The starting design is a nanobody modelled against an Fe-S oxidoreductase from Actinomycetes. Its CDR1 loop rests on largely hydrophobic helices, while CDR2 and CDR3 reach across both helices and more polar loops.

Target: MRSRTARTAEERALERLEDLYAELPTLSCLGLCEKSCHQHIDASALERRRLLAKGVDLDAPTPDGACPALSRTFGAGRCSVHAIRPTICRLWGVSAAMPCEHGCVPDGGRVSDAQAMRWMLTSYDIGGHADTSPDVRALLEQCLADEHASALLSRYLRGDRSITAQLRDRILQLRVGPPHPS

Starting nanobody: QVQLQESGGGLVQPGGSLRLSCAASGFIFILSPMSWVRQAPGEGREWVSGIGSVFGSYDYADSVKGRFTIARDNVKNTLYLLMDSLKSDDTAVYYCAKGKRPFGQTGRGEIESWGQGTQVTVSS

Predicted structure:
């Protein structure tokens, strides 16, 4: 029982991480996300340690590039650690850029891609990893706050490459700011 | 069109250092997972290090952890691999690689594009 001693930094971070998970929209997730797991996923250092404690090394190579947590016991793929899955895995179906292949959506509807990305940034603030530089983080937040850049980013994340030049140009404009009057 | 051009390879003594560079164009660099993959003579490709897309996480193969550092310069659209304490086992062609999906990838996943490679030779 830990109520008689100060919580460790990791225990505090785990509490904050569970608070974040509770903030995410509720989905009736079936745990059947096979095709969404045909990629290695990104997760905070804390989330990686939780999975490793359950025998899942997210960095382990797999023959087909699928997530190491994907179990094909009995033929169909299932996530072997669904109950403690990382933040990114809790966002499938939540925003349009991350559709659930089984059609799951939150009862209150999808949220913006920008909000989903903000939740991902929060998970890294809580759980740590090698940091994004402060200027890249500020630029990403500017892109998420700018209506035009955010709309282009949403299309780019959904696989639309026809707007790549437009998005690049808008990102560049945000980096340098408005021109000075001369 | 995605273009990746590696440079900075060469011949070094064991214990030496090199900095590899990968100049990137034709895509949104900060939105793309990127990695370094190497191939020793007569062997398959081995993932060395990767950096995640928008979220920026890094990782390294156990064989290079503590000796190699991945970095990106988002102004120059350039990926780097700083290699210290080089060993003969590090001899390989080193490739810069761009991941296919911008969201949820670490650079270990499906590769969309490869560079031409740069040779690193560590000989005593």

All structures and binding effects here are computed estimates that only experiments could confirm. Each mutant is built on, and compared with, the best design so far, called the template.

What does p.Ser57Gln do to a CDR2 serine that hydrogen-bonds to target Asp42 and touches His129? The mutant comes out behind in the prediction. It has no reliable modelled placement, but glutamine may be too long to reproduce serine's hydrogen bond.

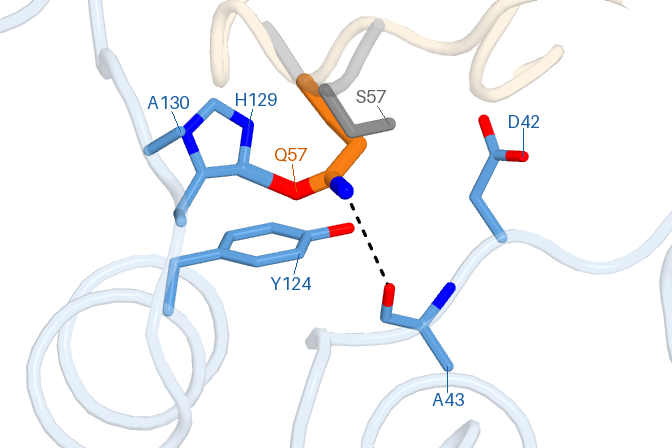
Here p.Ser57Gln lies near target Asp42 and His129, with the old side chain gray, the new orange and target residues blue. Throughout, dashed lines are the polar contacts of just the one model drawn; some don't hold up in repeat predictions, and the text doesn't count them.

In CDR3, Arg108 lies against target His40 and hydrogen-bonds to the backbone of target Asp59, so how does p.Arg108Tyr fare? It is predicted to be harmful. The pose is uncertain, though a rigid ring plausibly lacks arginine's flexible reach.

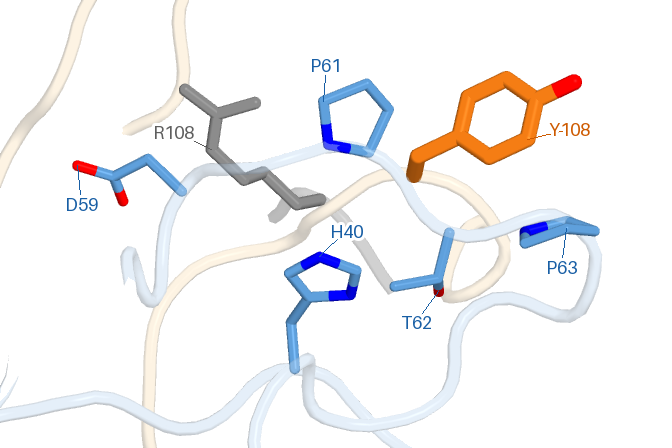
The change p.Arg108Tyr is overlaid on the template pose near target His40 and Asp59.

What if p.Arg108Asn accompanies p.Phe55Tyr, which alters a CDR2 ring touching target Met117, Met120, Leu121 and Tyr124? The pair is predicted to be harmless but no improvement, so the template stays. Tyr55 meets target Leu121, Tyr124 and His129, while Asn108 makes no lasting contact. A new hydrogen bond from binder Tyr58 to target Asp131 may offset the losses.

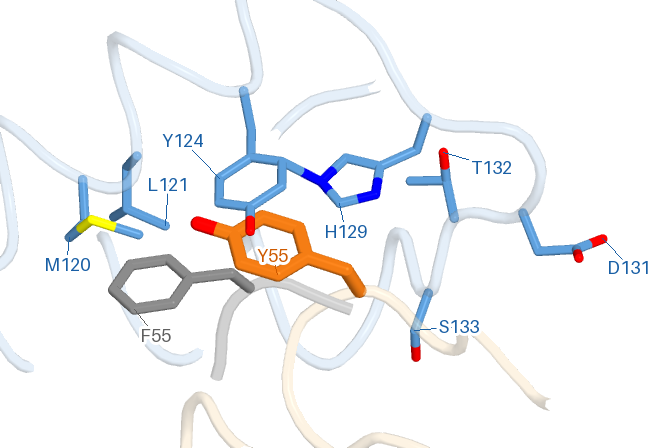
Target Leu121, Tyr124 and His129 surround p.Phe55Tyr.

Binder Leu31 touches target Leu153 and Tyr156, and binder Phe103 touches target Ile88, Met98, Met117 and Leu157. What follows from p.Leu31Asn with p.Phe103Gln? This mutant comes out far behind in the prediction, without a dependable pose. Amides probably suit these greasy surfaces poorly, though either change could be responsible.

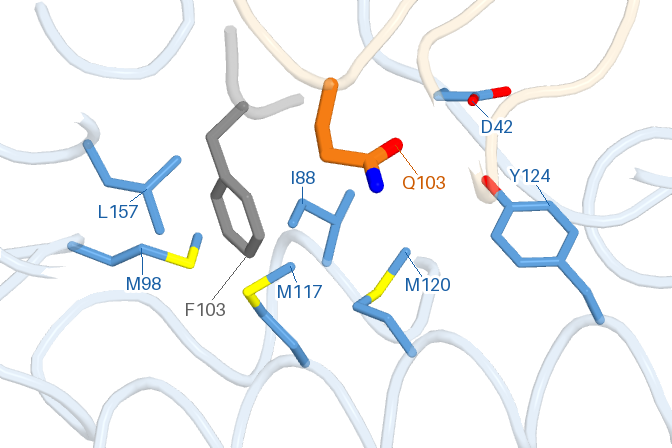
Overlaid on the template pose, p.Phe103Gln appears beside target Ile88, Met117 and Leu157.

How about p.Ser32Phe, at a position with no stable target contact, plus p.Tyr58Glu, whose original ring rests on target Ala130 and Asp131? Together they are predicted to be very harmful. No clear arrangement emerges; glutamate may repel target Asp131, or phenylalanine may crowd CDR1.

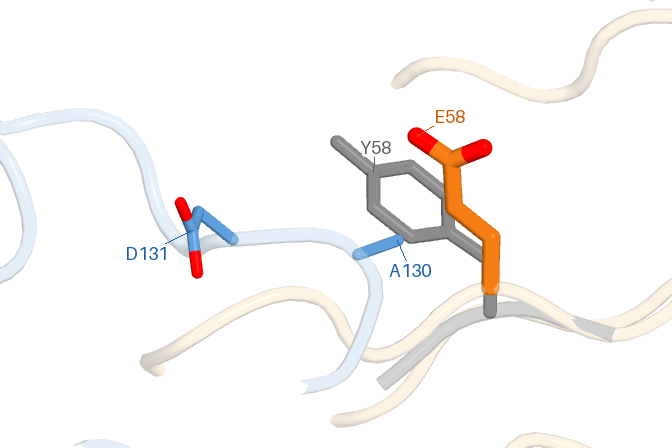
Target Ala130 and Asp131 are shown with p.Tyr58Glu overlaid on the template pose.

CDR3's Gln105 only grazes target Gln39, His40 and Asp42. Where does p.Gln105Phe lead? It comes out ahead in the prediction and becomes the template. The ring settles against target Gln39, Ile41, Ile88 and Trp92, probably burying enough hydrophobic surface to outweigh contacts lost by binder Phe55 and Phe103.

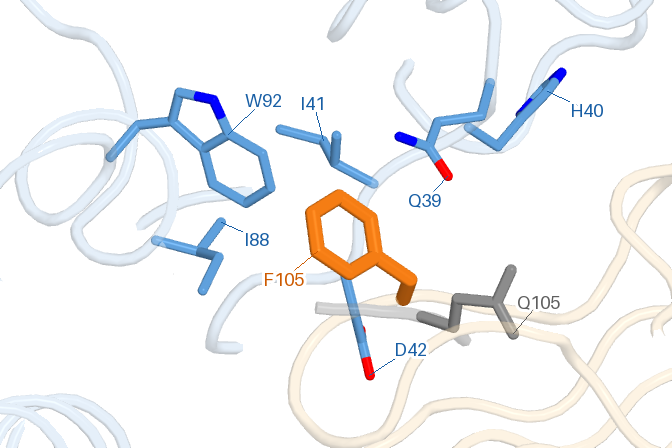
The change p.Gln105Phe appears among target Gln39, Ile41, Ile88 and Trp92.

What happens when p.Phe105Leu replaces that ring and p.Arg108Asn replaces the arginine against target His40? The prediction puts this mutant far behind, with its placement unresolved. Shrinking both side chains may leave CDR3 with too little support.

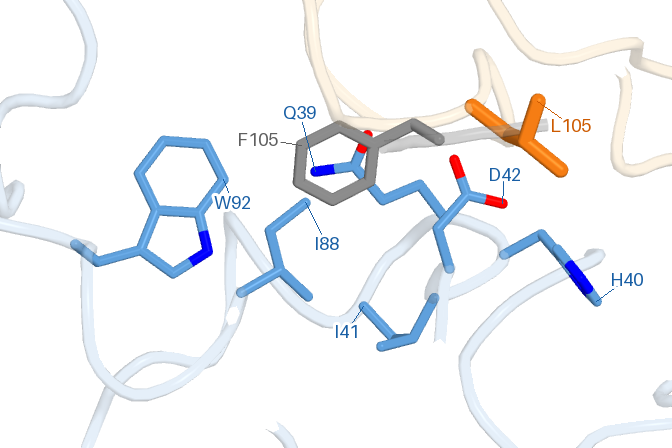
Target Ile41, Ile88 and Trp92 frame p.Phe105Leu.

Gly56 in CDR2 just brushes target His129 and Asp131, so what is the effect of p.Gly56Tyr? The change is predicted to be harmful. Tyrosine reaches target Thr132 and Ser133, but the nanobody shifts and its Phe105 loses target Gln39 and Trp92. Bulk here seems to disturb packing elsewhere.

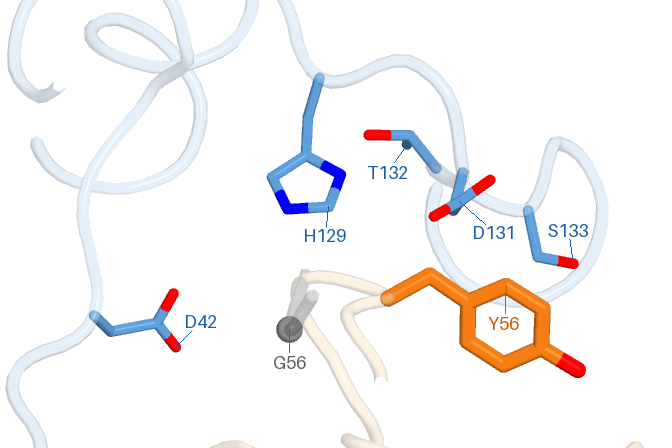
The change p.Gly56Tyr is drawn with target Asp131, Thr132 and Ser133.

Binder Leu31 still meets target Leu153 and Tyr156, while binder Phe103 now meets target Met117, Met120 and Leu140. How do p.Leu31Arg and p.Phe103Ser do together? They come out far behind in the prediction and yield no trustworthy pose. As with the amides, polar groups facing hydrophobic helices are the likely problem.

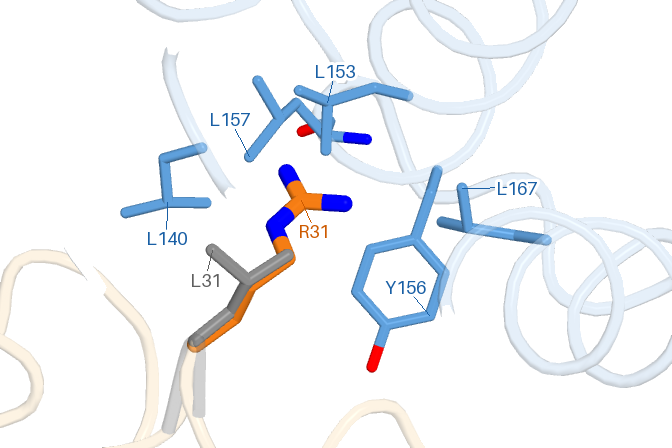
On the template pose, p.Leu31Arg is overlaid near target Leu153 and Tyr156.

What comes of pairing p.Ser53Thr, at a serine without consistent target contact, with p.Arg108Asn beside target His40? The combination is predicted to be harmful. Thr53 skims target Val136, and Asn108 touches target Gly65 and forms a backbone hydrogen bond with His40. These contacts do not explain the decline.

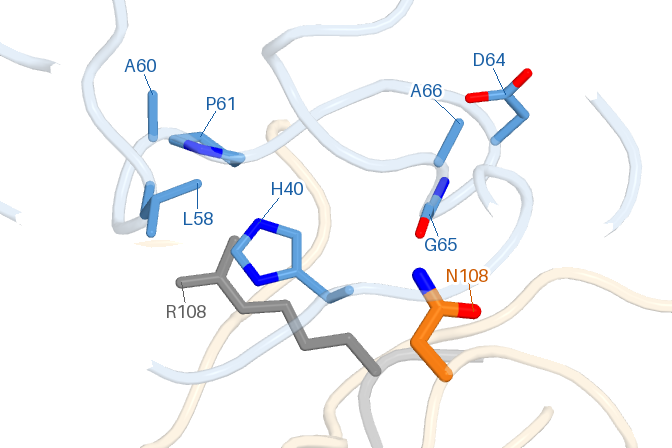
Target His40 and Gly65 flank p.Arg108Asn.

And p.Phe27Asn, where the ring lightly touches target Tyr156 and Thr164, combined with p.Arg108Glu next to target His40? The mutant lands far behind in the prediction and cannot be placed with confidence. Reversing the charge near target Asp59 may be costly, or Phe27 may help shape CDR1.

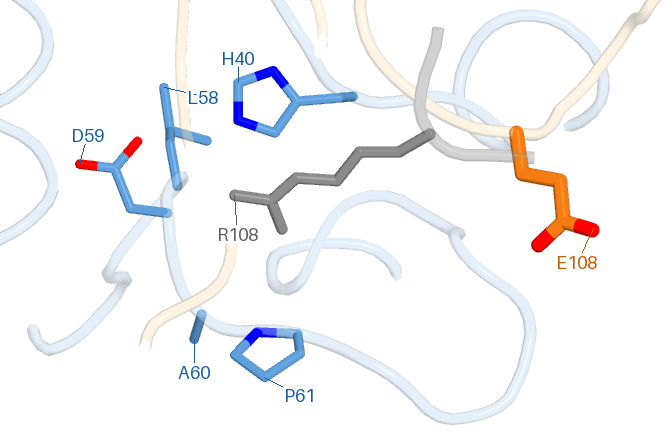
The change p.Arg108Glu is seen with target His40 and Asp59.

Binder Gly26 grazes target Thr164, and binder Phe55 contacts target Leu121, Tyr124 and His129. Do p.Gly26Asn and p.Phe55Ile move the result? They are predicted to be harmless, with no gain, and are not kept. Asn26 stays peripheral, while Ile55 retains target Tyr124 and His129, suggesting that a nonaromatic hydrophobic group can serve here.

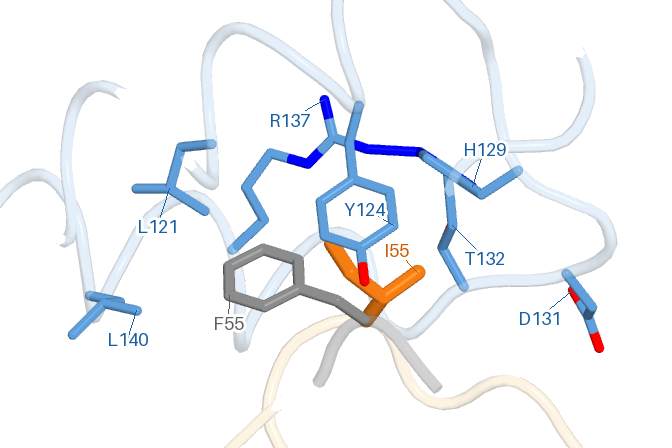
Target Tyr124 and His129 lie beside p.Phe55Ile.

What if that same ring undergoes p.Phe55Asn, while p.Gly56Phe replaces the glycine near target His129 and Asp131? This pair is predicted to be very harmful. With no settled pose, lost hydrophobic packing and crowding in CDR2 are both plausible causes.

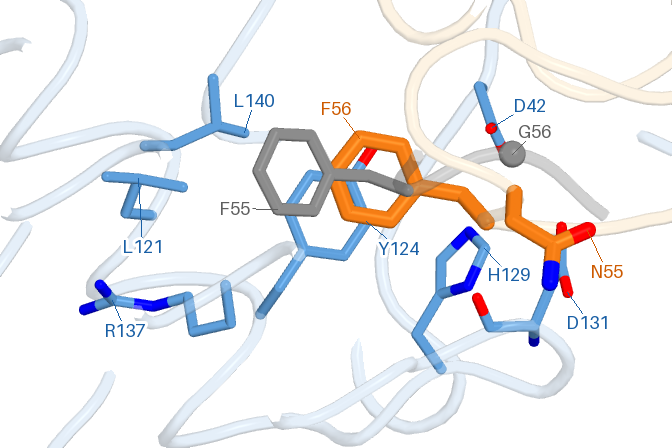
Both p.Phe55Asn and p.Gly56Phe are overlaid on the template pose near target Tyr124, His129 and Asp131.

How does p.Gly56Asn alone fare at that glycine? It comes out behind in the prediction. Asn56 contacts target Asp131 and Ser133, while binder Phe105 trades packing against target Ile41 for a backbone hydrogen bond to Asp42. Taken with the tyrosine result, this suggests that the loop benefits from glycine's small size or flexibility.

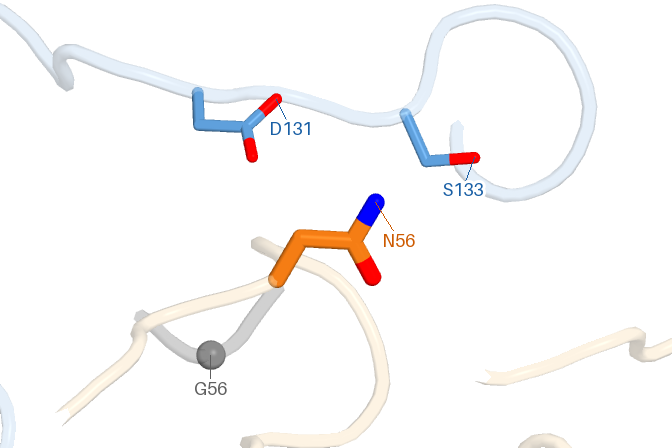
Target Asp131 and Ser133 accompany p.Gly56Asn, with the old binder overlaid on the new pose.

Binder Tyr58 leans on target Asp131, and binder Phe105 on target Gln39, Ile41, Ile88 and Trp92. What do p.Tyr58Thr and p.Phe105Thr bring? They are predicted to be helpful, and both enter the template. Thr58 only brushes target Asp59 and Thr105 keeps target Gln39, but binder Phe55 gains target Asp42 and Ala43, and binder Phe103 regains target Ile88. Although other contacts are lost, the loops may seat better overall; neither change can be credited alone.

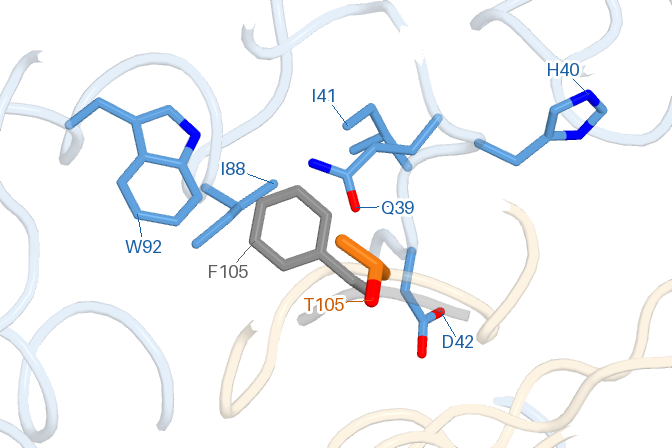
The change p.Phe105Thr is shown with target Gln39, Ile88 and Trp92.

Binder Ser57 now hydrogen-bonds to target Asp42 and Arg48, and binder Pro102 rests on target Leu157. What about p.Ser57Ile with p.Pro102Phe? In the prediction they come out far behind, with no convincing pose. Isoleucine cannot supply the hydroxyl's bonds, and replacing proline may reshape CDR3.

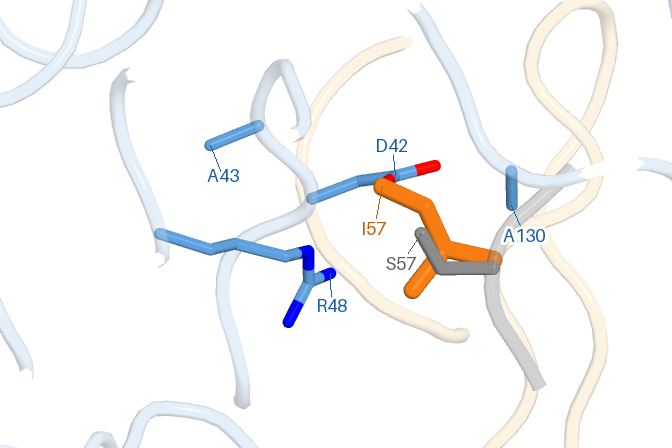
Target Asp42 and Arg48 border p.Ser57Ile, overlaid on the template pose.

The binder's Asp59 lightly contacts target His40 and the target's own Asp59, while binder Gly109 skims target His38 and Gln39. How do p.Asp59Leu and p.Gly109Glu compare? The mutant comes out ahead in the prediction and is the new template. Leu59 fits against target His40, Asp59 and Pro61, and binder Trp47 also gains Pro61; Glu109 merely grazes target Gln39. Replacing like-charge repulsion with packing is a plausible reason, though the changes are not tested separately.

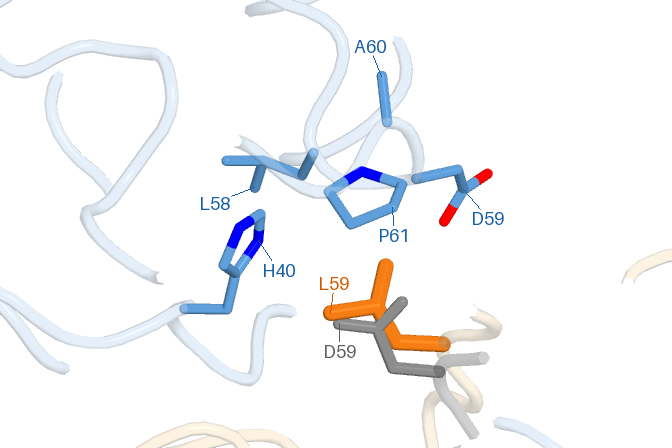
The change p.Asp59Leu faces target His40, Asp59 and Pro61.

Binder Ile30 touches target Asp135, Val136 and Leu139, while binder Phe55 now sits among target Asp42, Ala43, Ser44, Met120, Ser123 and Tyr124. What results from p.Ile30Phe with p.Phe55Tyr? The pair is predicted to be helpful and is carried forward. Phe30 covers target Val136, Leu139, Leu140 and Ile171, and Tyr55 keeps the ring's packing while adding a hydrogen bond to target Ser123. Better hydrophobic filling and the new bond may both contribute.

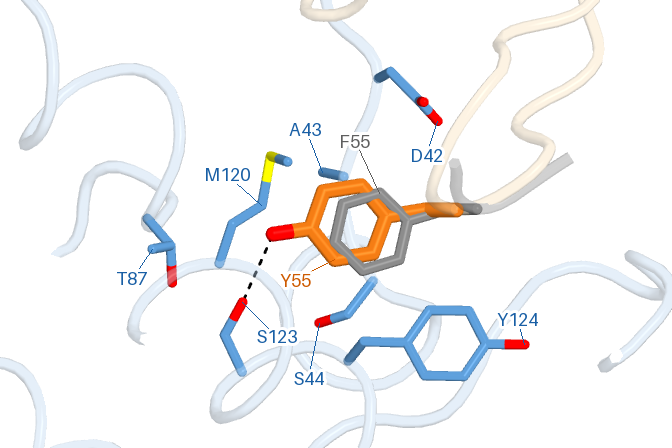
Target Asp42, Met120, Ser123 and Tyr124 are drawn around p.Phe55Tyr.

This mutant is the best overall and comes out far ahead of the start in the prediction, with a confidently modelled interface. It carries p.Ile30Phe, p.Phe55Tyr, p.Tyr58Thr, p.Asp59Leu, p.Gln105Thr and p.Gly109Glu.

Final nanobody: QVQLQESGGGLVQPGGSLRLSCAASGFIFFLSPMSWVRQAPGEGREWVSGIGSVYGSTLYADSVKGRFTIARDNVKNTLYLLMDSLKSDDTAVYYCAKGKRPFGTTGREEIESWGQGTQVTVSS

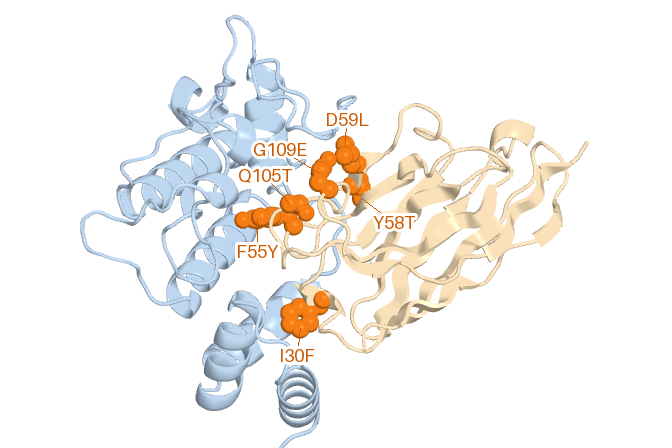
The whole complex shows the target in pale blue, the binder in pale orange and side chains differing from the start as orange spheres.

Against this target, the predictions favor hydrophobic side chains facing the helices, supplied by binder Ile28, Phe30, Leu31, Pro102 and Phe103, with Tyr55 adding both a ring and a hydroxyl. They also favor a compact CDR2, including Gly56 and Ser57, that wraps hydrogen bonds around target Asp42. Along the target's His40 and Pro61 loops, the preferred binder offers uncharged Leu59 and hydrogen bonds from Thr106 and Arg108. Binder position 105 depends on context: phenylalanine improves on glutamine, yet threonine does better still when paired with Thr58. The predictions discourage polar replacements at binder positions 31 and 103 together, larger residues at 56 or 57 and, less certainly, acidic side chains near target Asp59.